The target is a transcriptional regulator.

Target sequence: MSTAYFLINARLNHETEIIEKIKLVLDHSKIPYEIQGVFGVYDILVKISAGTDEVLRKIILERLRKIEHIESAITMMVNEEQEILC

Starting minibinder sequence: SREYRSRDVVLRLYPDGTLSIEMEDANGRAVTVSFPTRGRSLEEIQEDAAEAAREAGLSEREQALARVYVRIARASGFKAGSRLVVPVEEYN

Predicted structure:
């Protein structure tokens, strides 16, 4: 199971529209997700989980990133295999 | 808003409970912020992280990101004495 976070800065007054489009994509793709609002510069945080990093990257790059009125976004991939004990 | 950028963010949790985050300032220079986590709630750690970023001269953007990195560390089951590399892509 792999996890990614998609952090969104939305064009003013388009936040609800963006959230609904995200839900449509992820529900259709059967991708488990959590969506929450965030304070500060960013507006929306989406946590998504899938069987592989490739599935997550494909959904983000080919579907979520292309949603209109996203001003900017950050993708954070969680790779737990990189742990090194101090 | 910013153009496309790609980088790795390094999180370290030390045996004494100190969490450090290697971030970048507006000029792309590496800045490491550190703050305690022992005995604190997620919200308290997130506020400490944002405060540490602000004290280091980082923008409100990096302060907001510091809160997200704390959330990621907590959700990942991050252990003392280890590090986590988080590939980050910014897109505009």
């Amino acid at each position: 199971m792999s996890t990614a976070y998609f952090l969104i800065n939305a064009r003013l007054n388009h936040e609800t529209e963006i959230i609904e489009k995200i839900k449509l994509v992820l529900d259709h793709s059967k991708i488990p997700y959590e969506i929450q609002g965030v304070f500060g510069v960013y507006d929306i945080l989406v946590k998504i989980s899938a069987g592989t990093d490739e599935v997550l990257r494909k959904i983000i790059l080919e579907r979520l990133r292309k949603i209109e009125h996203i001003e900017s976004a950050i993708t954070m991939m969680v790779n737990e295999e990189q742990e090194i004990l101090c | 808003s910013r153009e496309y950028r790609s980088r790795d963010v390094v999180l370290r949790l030390y045996p004494d409970g100190t969490l450090s985050i290697e971030m970048e300032d507006a000029n792309g220079r590496a800045v490491t912020v550190s703050f305690p986590t022992r005995g604190r709630s997620l919200e308290e750690i997130q506020e400490d992280a944002a405060e540490a970023a602000r004290e280091a001269g980082l923008s409100e953007r990096e302060q907001a990101l510091a809160r997200v990195y704390v959330r990621i560390a907590r959700a990942s089951g991050f252990k003392a004495g280890s590090r986590l590399v988080v590939p980050v892509e910014e897109y505009n």

Every structure and binding outcome described here is computed, not measured.

What happens if we make Y69E and I72A in the binder's second helix? The candidate is a far poorer predicted binder than the start. Binder Tyr69 and Ile72 both rest against target Met76, and Ile72 also meets target Tyr5. With a charge at one position and only a methyl group at the other, the binder cannot be placed reliably. Lost hydrophobic cover is a likely cause, though we cannot divide the blame between the mutations.

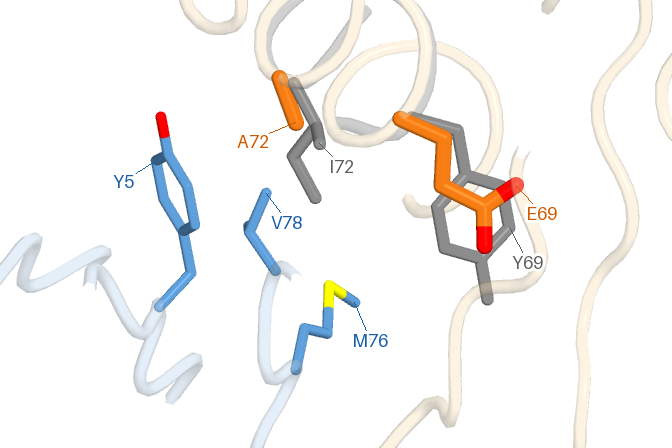
I72A and Y69E are laid onto the earlier design's pose, with old side chains gray, new ones orange, and target Tyr5, Met76 and Val78 blue. Here and below, any dashes link polar atoms that lie close in one sampled model; the discussion ignores those that don't recur across predictions.

How about E60Q in that helix, with G81A in the fourth strand? This too is a far poorer predicted binder, with no dependable pose. Binder Glu60 only grazes target Val41, whereas binder Gly81 makes a backbone hydrogen bond with target Cys86. Glycine allows backbone shapes that alanine resists, which makes G81A the likelier culprit.

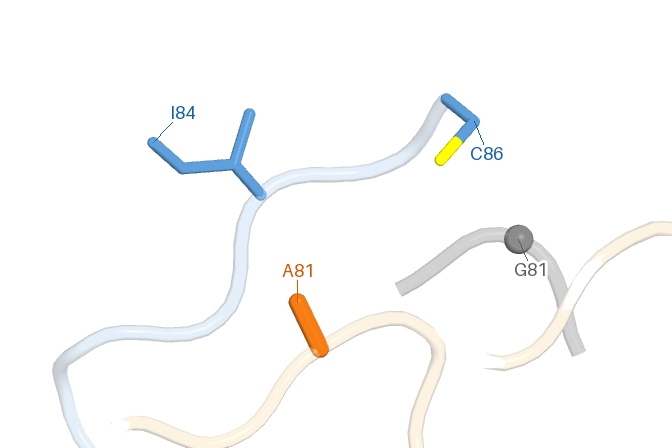
G81A is laid onto the earlier design's pose beside target Ile84 and Cys86.

Suppose we pair R61Y in the second helix with L84R in the fourth strand? We get a much poorer predicted binder than the start. Binder Arg61 lies against target Tyr42 and hydrogen bonds to it, while binder Leu84 just brushes target Asn79 and Glu80. The candidate has no trustworthy placement, so we cannot tell whether removing one arginine or adding the other does the harm.

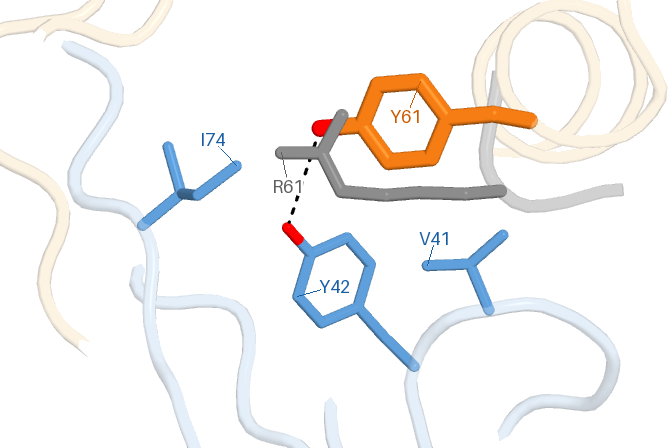
R61Y is shown with target Val41, Tyr42 and Ile74.

What do A64L in the second helix and S82P in the fourth strand do? They make a poorer predicted binder, so the start remains the best design so far. Binder Leu64 reaches target Tyr42, which alanine hardly touched, but binder Val68 loses target Leu7. Binder Pro82 gives up serine's faint contact with target residues 83 to 85. Leucine may nudge the helix, or proline, which lacks a backbone NH, may disturb the strand.

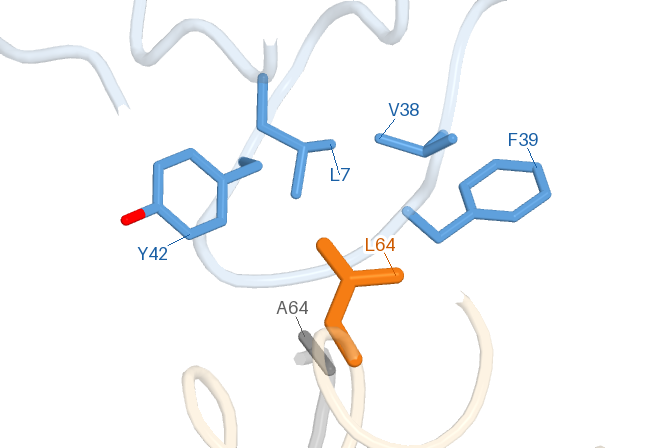
A64L is shown with target Leu7, Val38, Phe39 and Tyr42.

Does E60Y alone make a difference? The candidate is about as good a predicted binder as the start, and the mutation is not kept. Tyrosine, like glutamate, only skims target Val41, suggesting that this helix position contributes little to the interface.

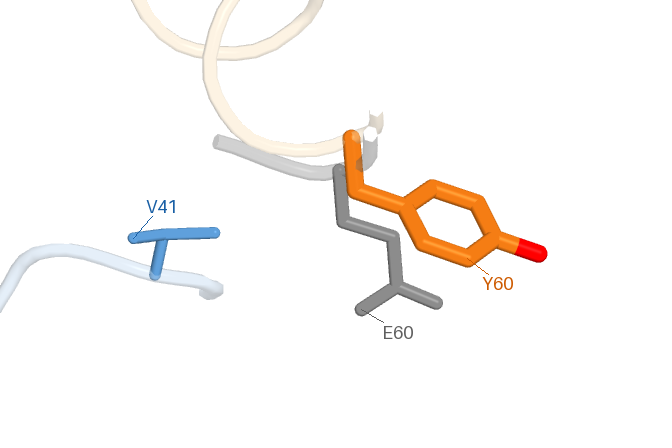
E60Y is shown beside target Val41.

What if we change two neighbors in the fourth strand, with S82R and R83A? The result is a better predicted binder and becomes the best design so far. Binder Arg83 used to lean on target Ile84. Now binder Arg82 does so, and also reaches target Gln82, where the old serine made only slight contacts. Binder Ala83 forms a backbone hydrogen bond with target Glu83, and binder Phe78 gains contact with target Gln82. Moving the long side chain one place seems to help the two backbones pair, and both mutations carry forward.

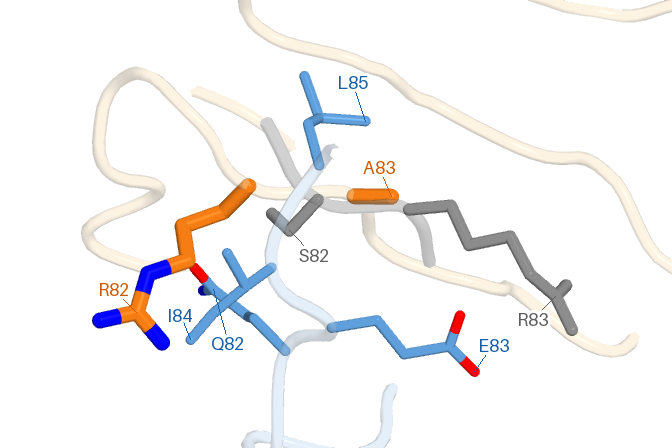
S82R and R83A are shown with target Gln82, Glu83, Ile84 and Leu85.

How does this design respond to A64W and R71T, both in the second helix? It becomes a poorer predicted binder. Binder Trp64 touches target Leu7, Val38, Gly40, Val41 and Tyr42, and hydrogen bonds to the backbone of target Phe39. But the short Thr71 in the binder loses arginine's hydrogen bond to target Gln36. Other contacts rearrange, with binder Leu65 and Val68 leaving target Ile74 and Leu45, respectively. The lost bond or crowding by the large ring may outweigh the gains.

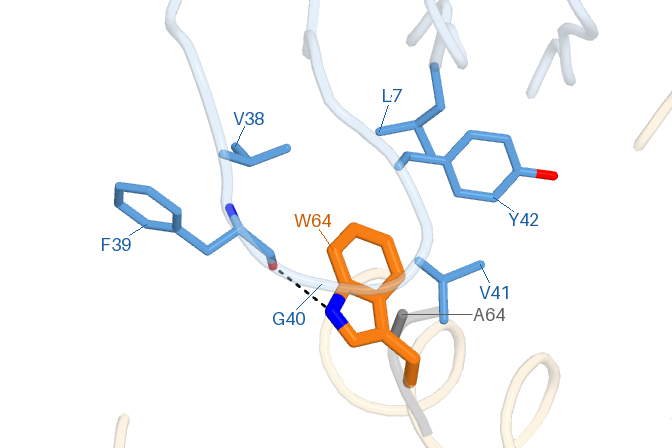
A64W is shown among target Leu7, Val38, Phe39, Gly40, Val41 and Tyr42.

What does Y91F, which removes a hydroxyl in the fourth strand, do? It gives a comparable predicted binder and is not adopted. The ring still lies against target Arg65, trading contact with target Leu61 for Ala73, and the backbone hydrogen bond to target Ala73 survives. The hydroxyl appears dispensable.

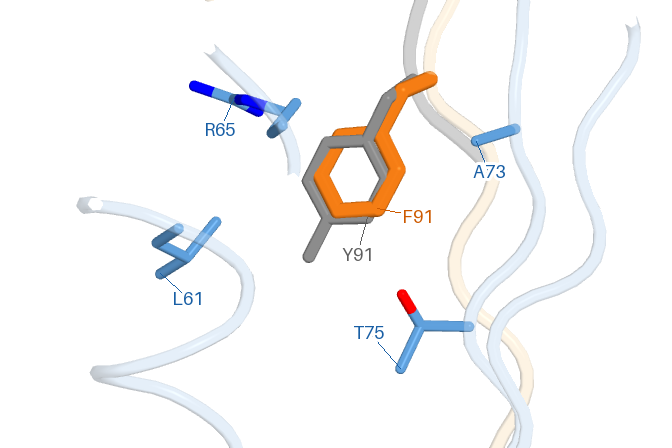
Y91F is shown with target Leu61, Arg65, Ala73 and Thr75.

And G81A by itself? This candidate is a far poorer predicted binder than the best design so far, in which binder Gly81 shares a backbone hydrogen bond with target Leu85. One added methyl group leaves no reliable pose. Here the mutation is isolated, and we can infer that the strand needs glycine's small size or its backbone freedom. That could also account for the result with E60Q and G81A together.

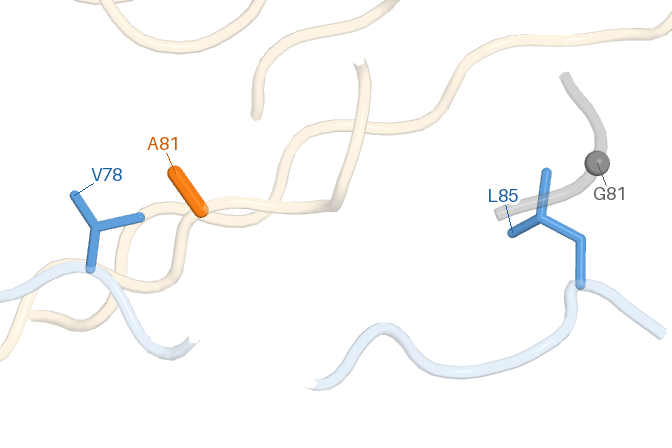
G81A is laid onto the earlier design's pose near target Val78 and Leu85.

What comes of R61Y when its partner is E90F in the fourth strand? A poorer predicted binder results. Binder Tyr61 contacts target Val41 and Tyr42, and binder Ala64 also settles against that target tyrosine, but arginine's hydrogen bond to it is gone. Binder Phe90 meets target Ile74 just as glutamate did. Both candidates carrying R61Y fall behind, which hints that the hydrogen bond matters, though neither tests it alone.

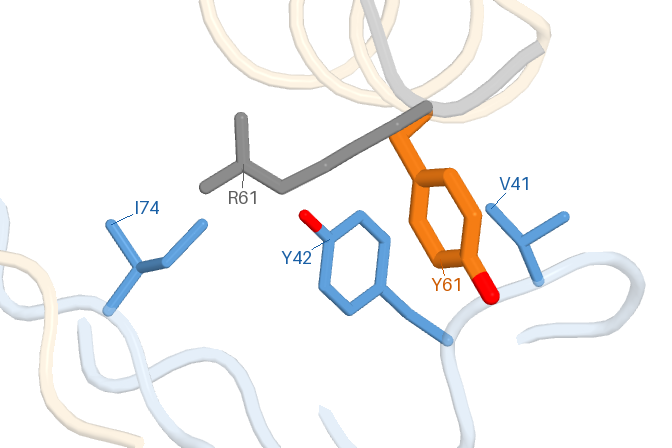
R61Y is shown against target Val41, Tyr42 and Ile74.

What if A75E puts a charge on the second helix? This is a better predicted binder, and it takes over as the best design so far. Alanine scarcely reached target Tyr5 and Lys47. Glutamate hydrogen bonds to the first and forms a salt bridge with the second. Binder Leu65 and Arg71 lose close contact with target Tyr42 and Gln36, respectively, but a carboxylate matched to a hydroxyl and a positive charge apparently more than repays that.

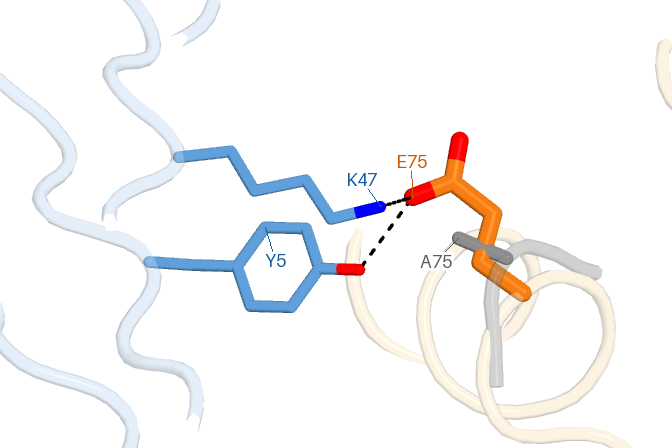
A75E is shown with target Tyr5 and Lys47.

Where do I72Y in the second helix and P87L in the fourth strand take us? The candidate is a far poorer predicted binder. Binder Tyr72 keeps isoleucine's contacts and adds hydrogen bonds to the backbone of target Thr3 and Val78. Binder Leu87 keeps the backbone bond to target Met77, but its side chain moves from that residue to target Asn79. Binder Arg12 and Tyr14 slide from target Leu85 to Ile84, and binder Phe78 leaves target Gln82. The contacts do not readily explain so large a drop, though strain from the ring or the loss of proline's rigidity might.

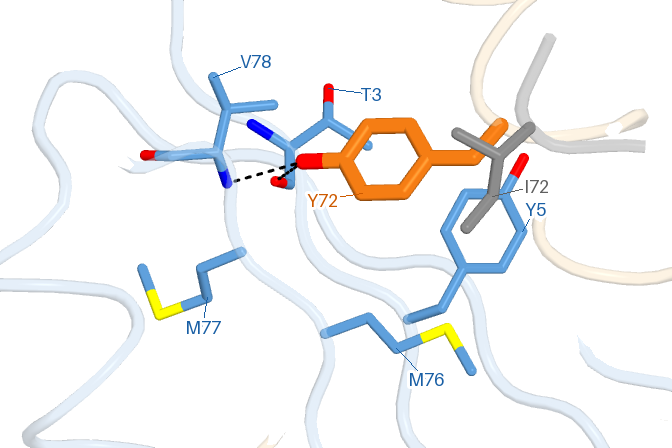
I72Y is shown with target Thr3, Tyr5, Met76, Met77 and Val78.

How about K79Y, in the loop before the fourth strand, together with R82M? We get a much poorer predicted binder, whose position on the target is uncertain. Binder Lys79 only brushes target Gln82, while binder Arg82 lies along target Gln82 and Ile84. Both mutations remove a positive charge near an acidic stretch of the target, so lost attraction is plausible, but neither is tested separately.

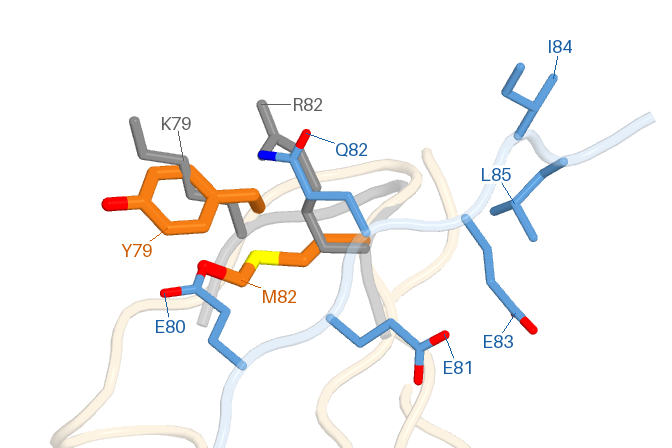
R82M and K79Y are shown with target residues Glu80 through Leu85.

What follows from A83S and Y91W, both in the fourth strand? The candidate is a similar predicted binder to the best design so far, and neither mutation is kept. The backbone bonds to target Glu83 and Ala73 persist. Binder Trp91 keeps target Arg65, leaves target Leu61, and reaches target Phe6, Ile70 and Ala73. The wider contact brings no evident gain, so backbone pairing may matter more here than which ring is present.

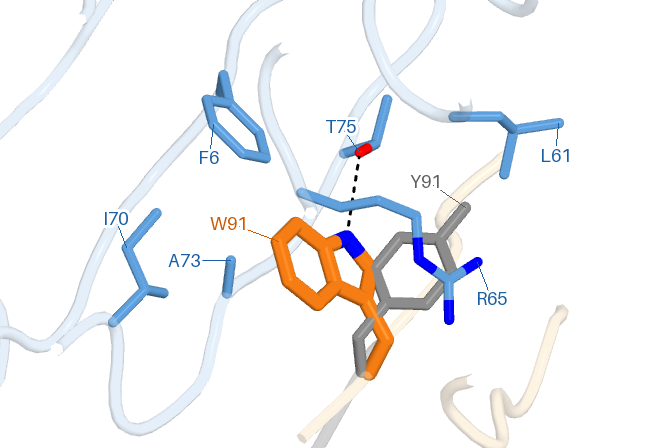
Y91W is shown with target Phe6, Leu61, Arg65, Ile70, Ala73 and Thr75.

Suppose we combine R29E in the third strand with S76N in the second helix? This yields a better predicted binder, and both mutations join the best design so far. Binder Ser76 barely reached target Val78 and Gln82, whereas the longer asparagine rests on target Val78 and hydrogen bonds to target Tyr5. The backbone of binder Gly77 gains a bond to target Gln82, and binder Arg71 again lies against target Gln36. Binder residue 29 has no lasting target contact in either form, so S76N is the likelier contributor, although a charge effect from R29E cannot be excluded.

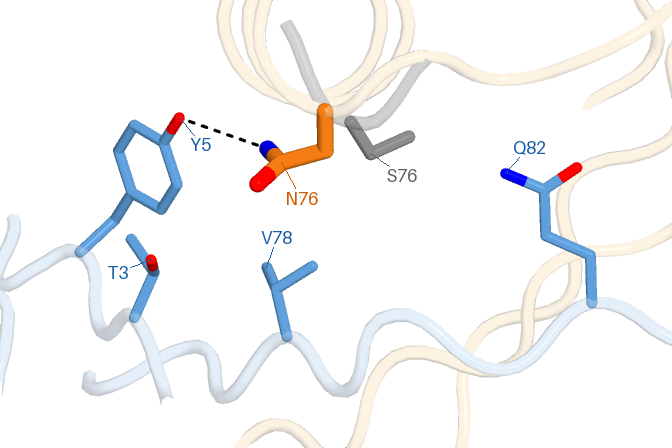
S76N is shown with target Thr3, Tyr5, Val78 and Gln82.

What do L84H and E90D do in the fourth strand? They produce a far poorer predicted binder, and the pose shifts. Where leucine made only light contact, binder His84 bonds to the backbone of target Asn79 and touches target Glu81. Binder Asp90 gives up target Ile74 for a salt bridge with target Arg65 and a backbone bond with target Ala73. Meanwhile, binder Asn76 loses target Val78, and binder Gly77 and Phe78 lose target Gln82. The new bonds seem to come at the expense of the overall fit.

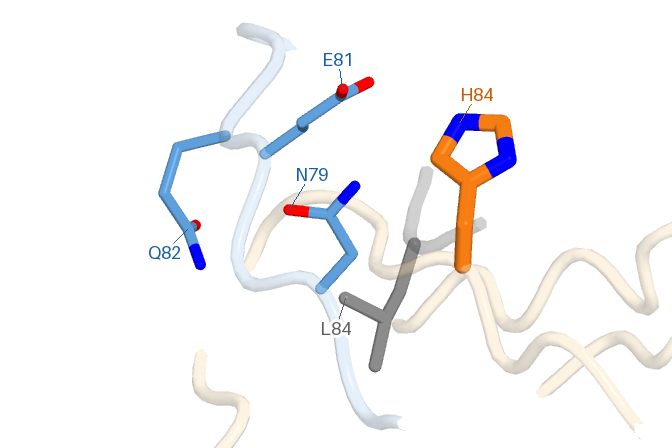
L84H is shown with target Asn79, Glu81 and Gln82.

The best design overall carries R29E, A75E, S76N, S82R and R83A, and is a far better predicted binder than the start, with a confidently modelled interface.

Its sequence: SREYRSRDVVLRLYPDGTLSIEMEDANGEAVTVSFPTRGRSLEEIQEDAAEAAREAGLSEREQALARVYVRIARENGFKAGRALVVPVEEYN

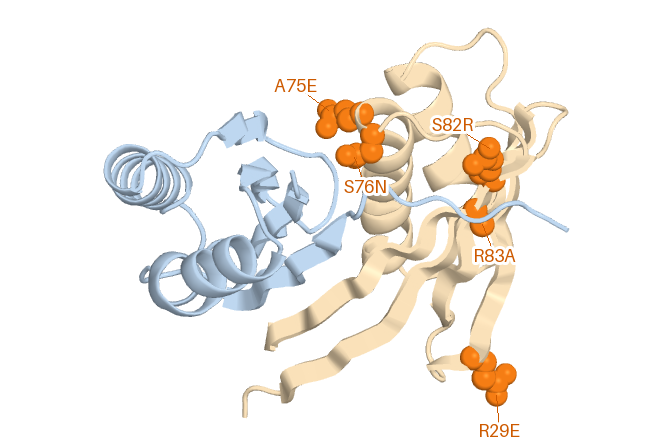
The whole complex is shown with the target pale blue, the binder pale orange, and the side chains that differ from the start as orange spheres.

So what does this target want from a binder? The predictions favor a strand that pairs with its backbone, joining binder positions 81, 83, 87, 89 and 91 to target Leu85, Glu83, Met77, Thr75 and Ala73. In that strand they favor glycine at 81, arginine at 82 beside a small residue at 83, and an aromatic ring at 91, where all three tried fare alike.

On the helix, the favored design covers target Met76 and its neighbors with binder Val68, Tyr69 and Ile72. Polar partners surround this hydrophobic patch: binder Arg61 for target Tyr42, binder Arg71 for target Gln36, binder Glu75 for target Lys47 and Tyr5, and binder Asn76 for that same tyrosine.

The clearest thing to avoid is alanine at binder position 81. With less certainty, because the mutations came in pairs, the predictions disfavor stripping the hydrophobic patch, adding bulk at binder positions 64 or 72, replacing the interface arginines at 61, 71 or 82, and strand changes that shift the pose, even when they add contacts.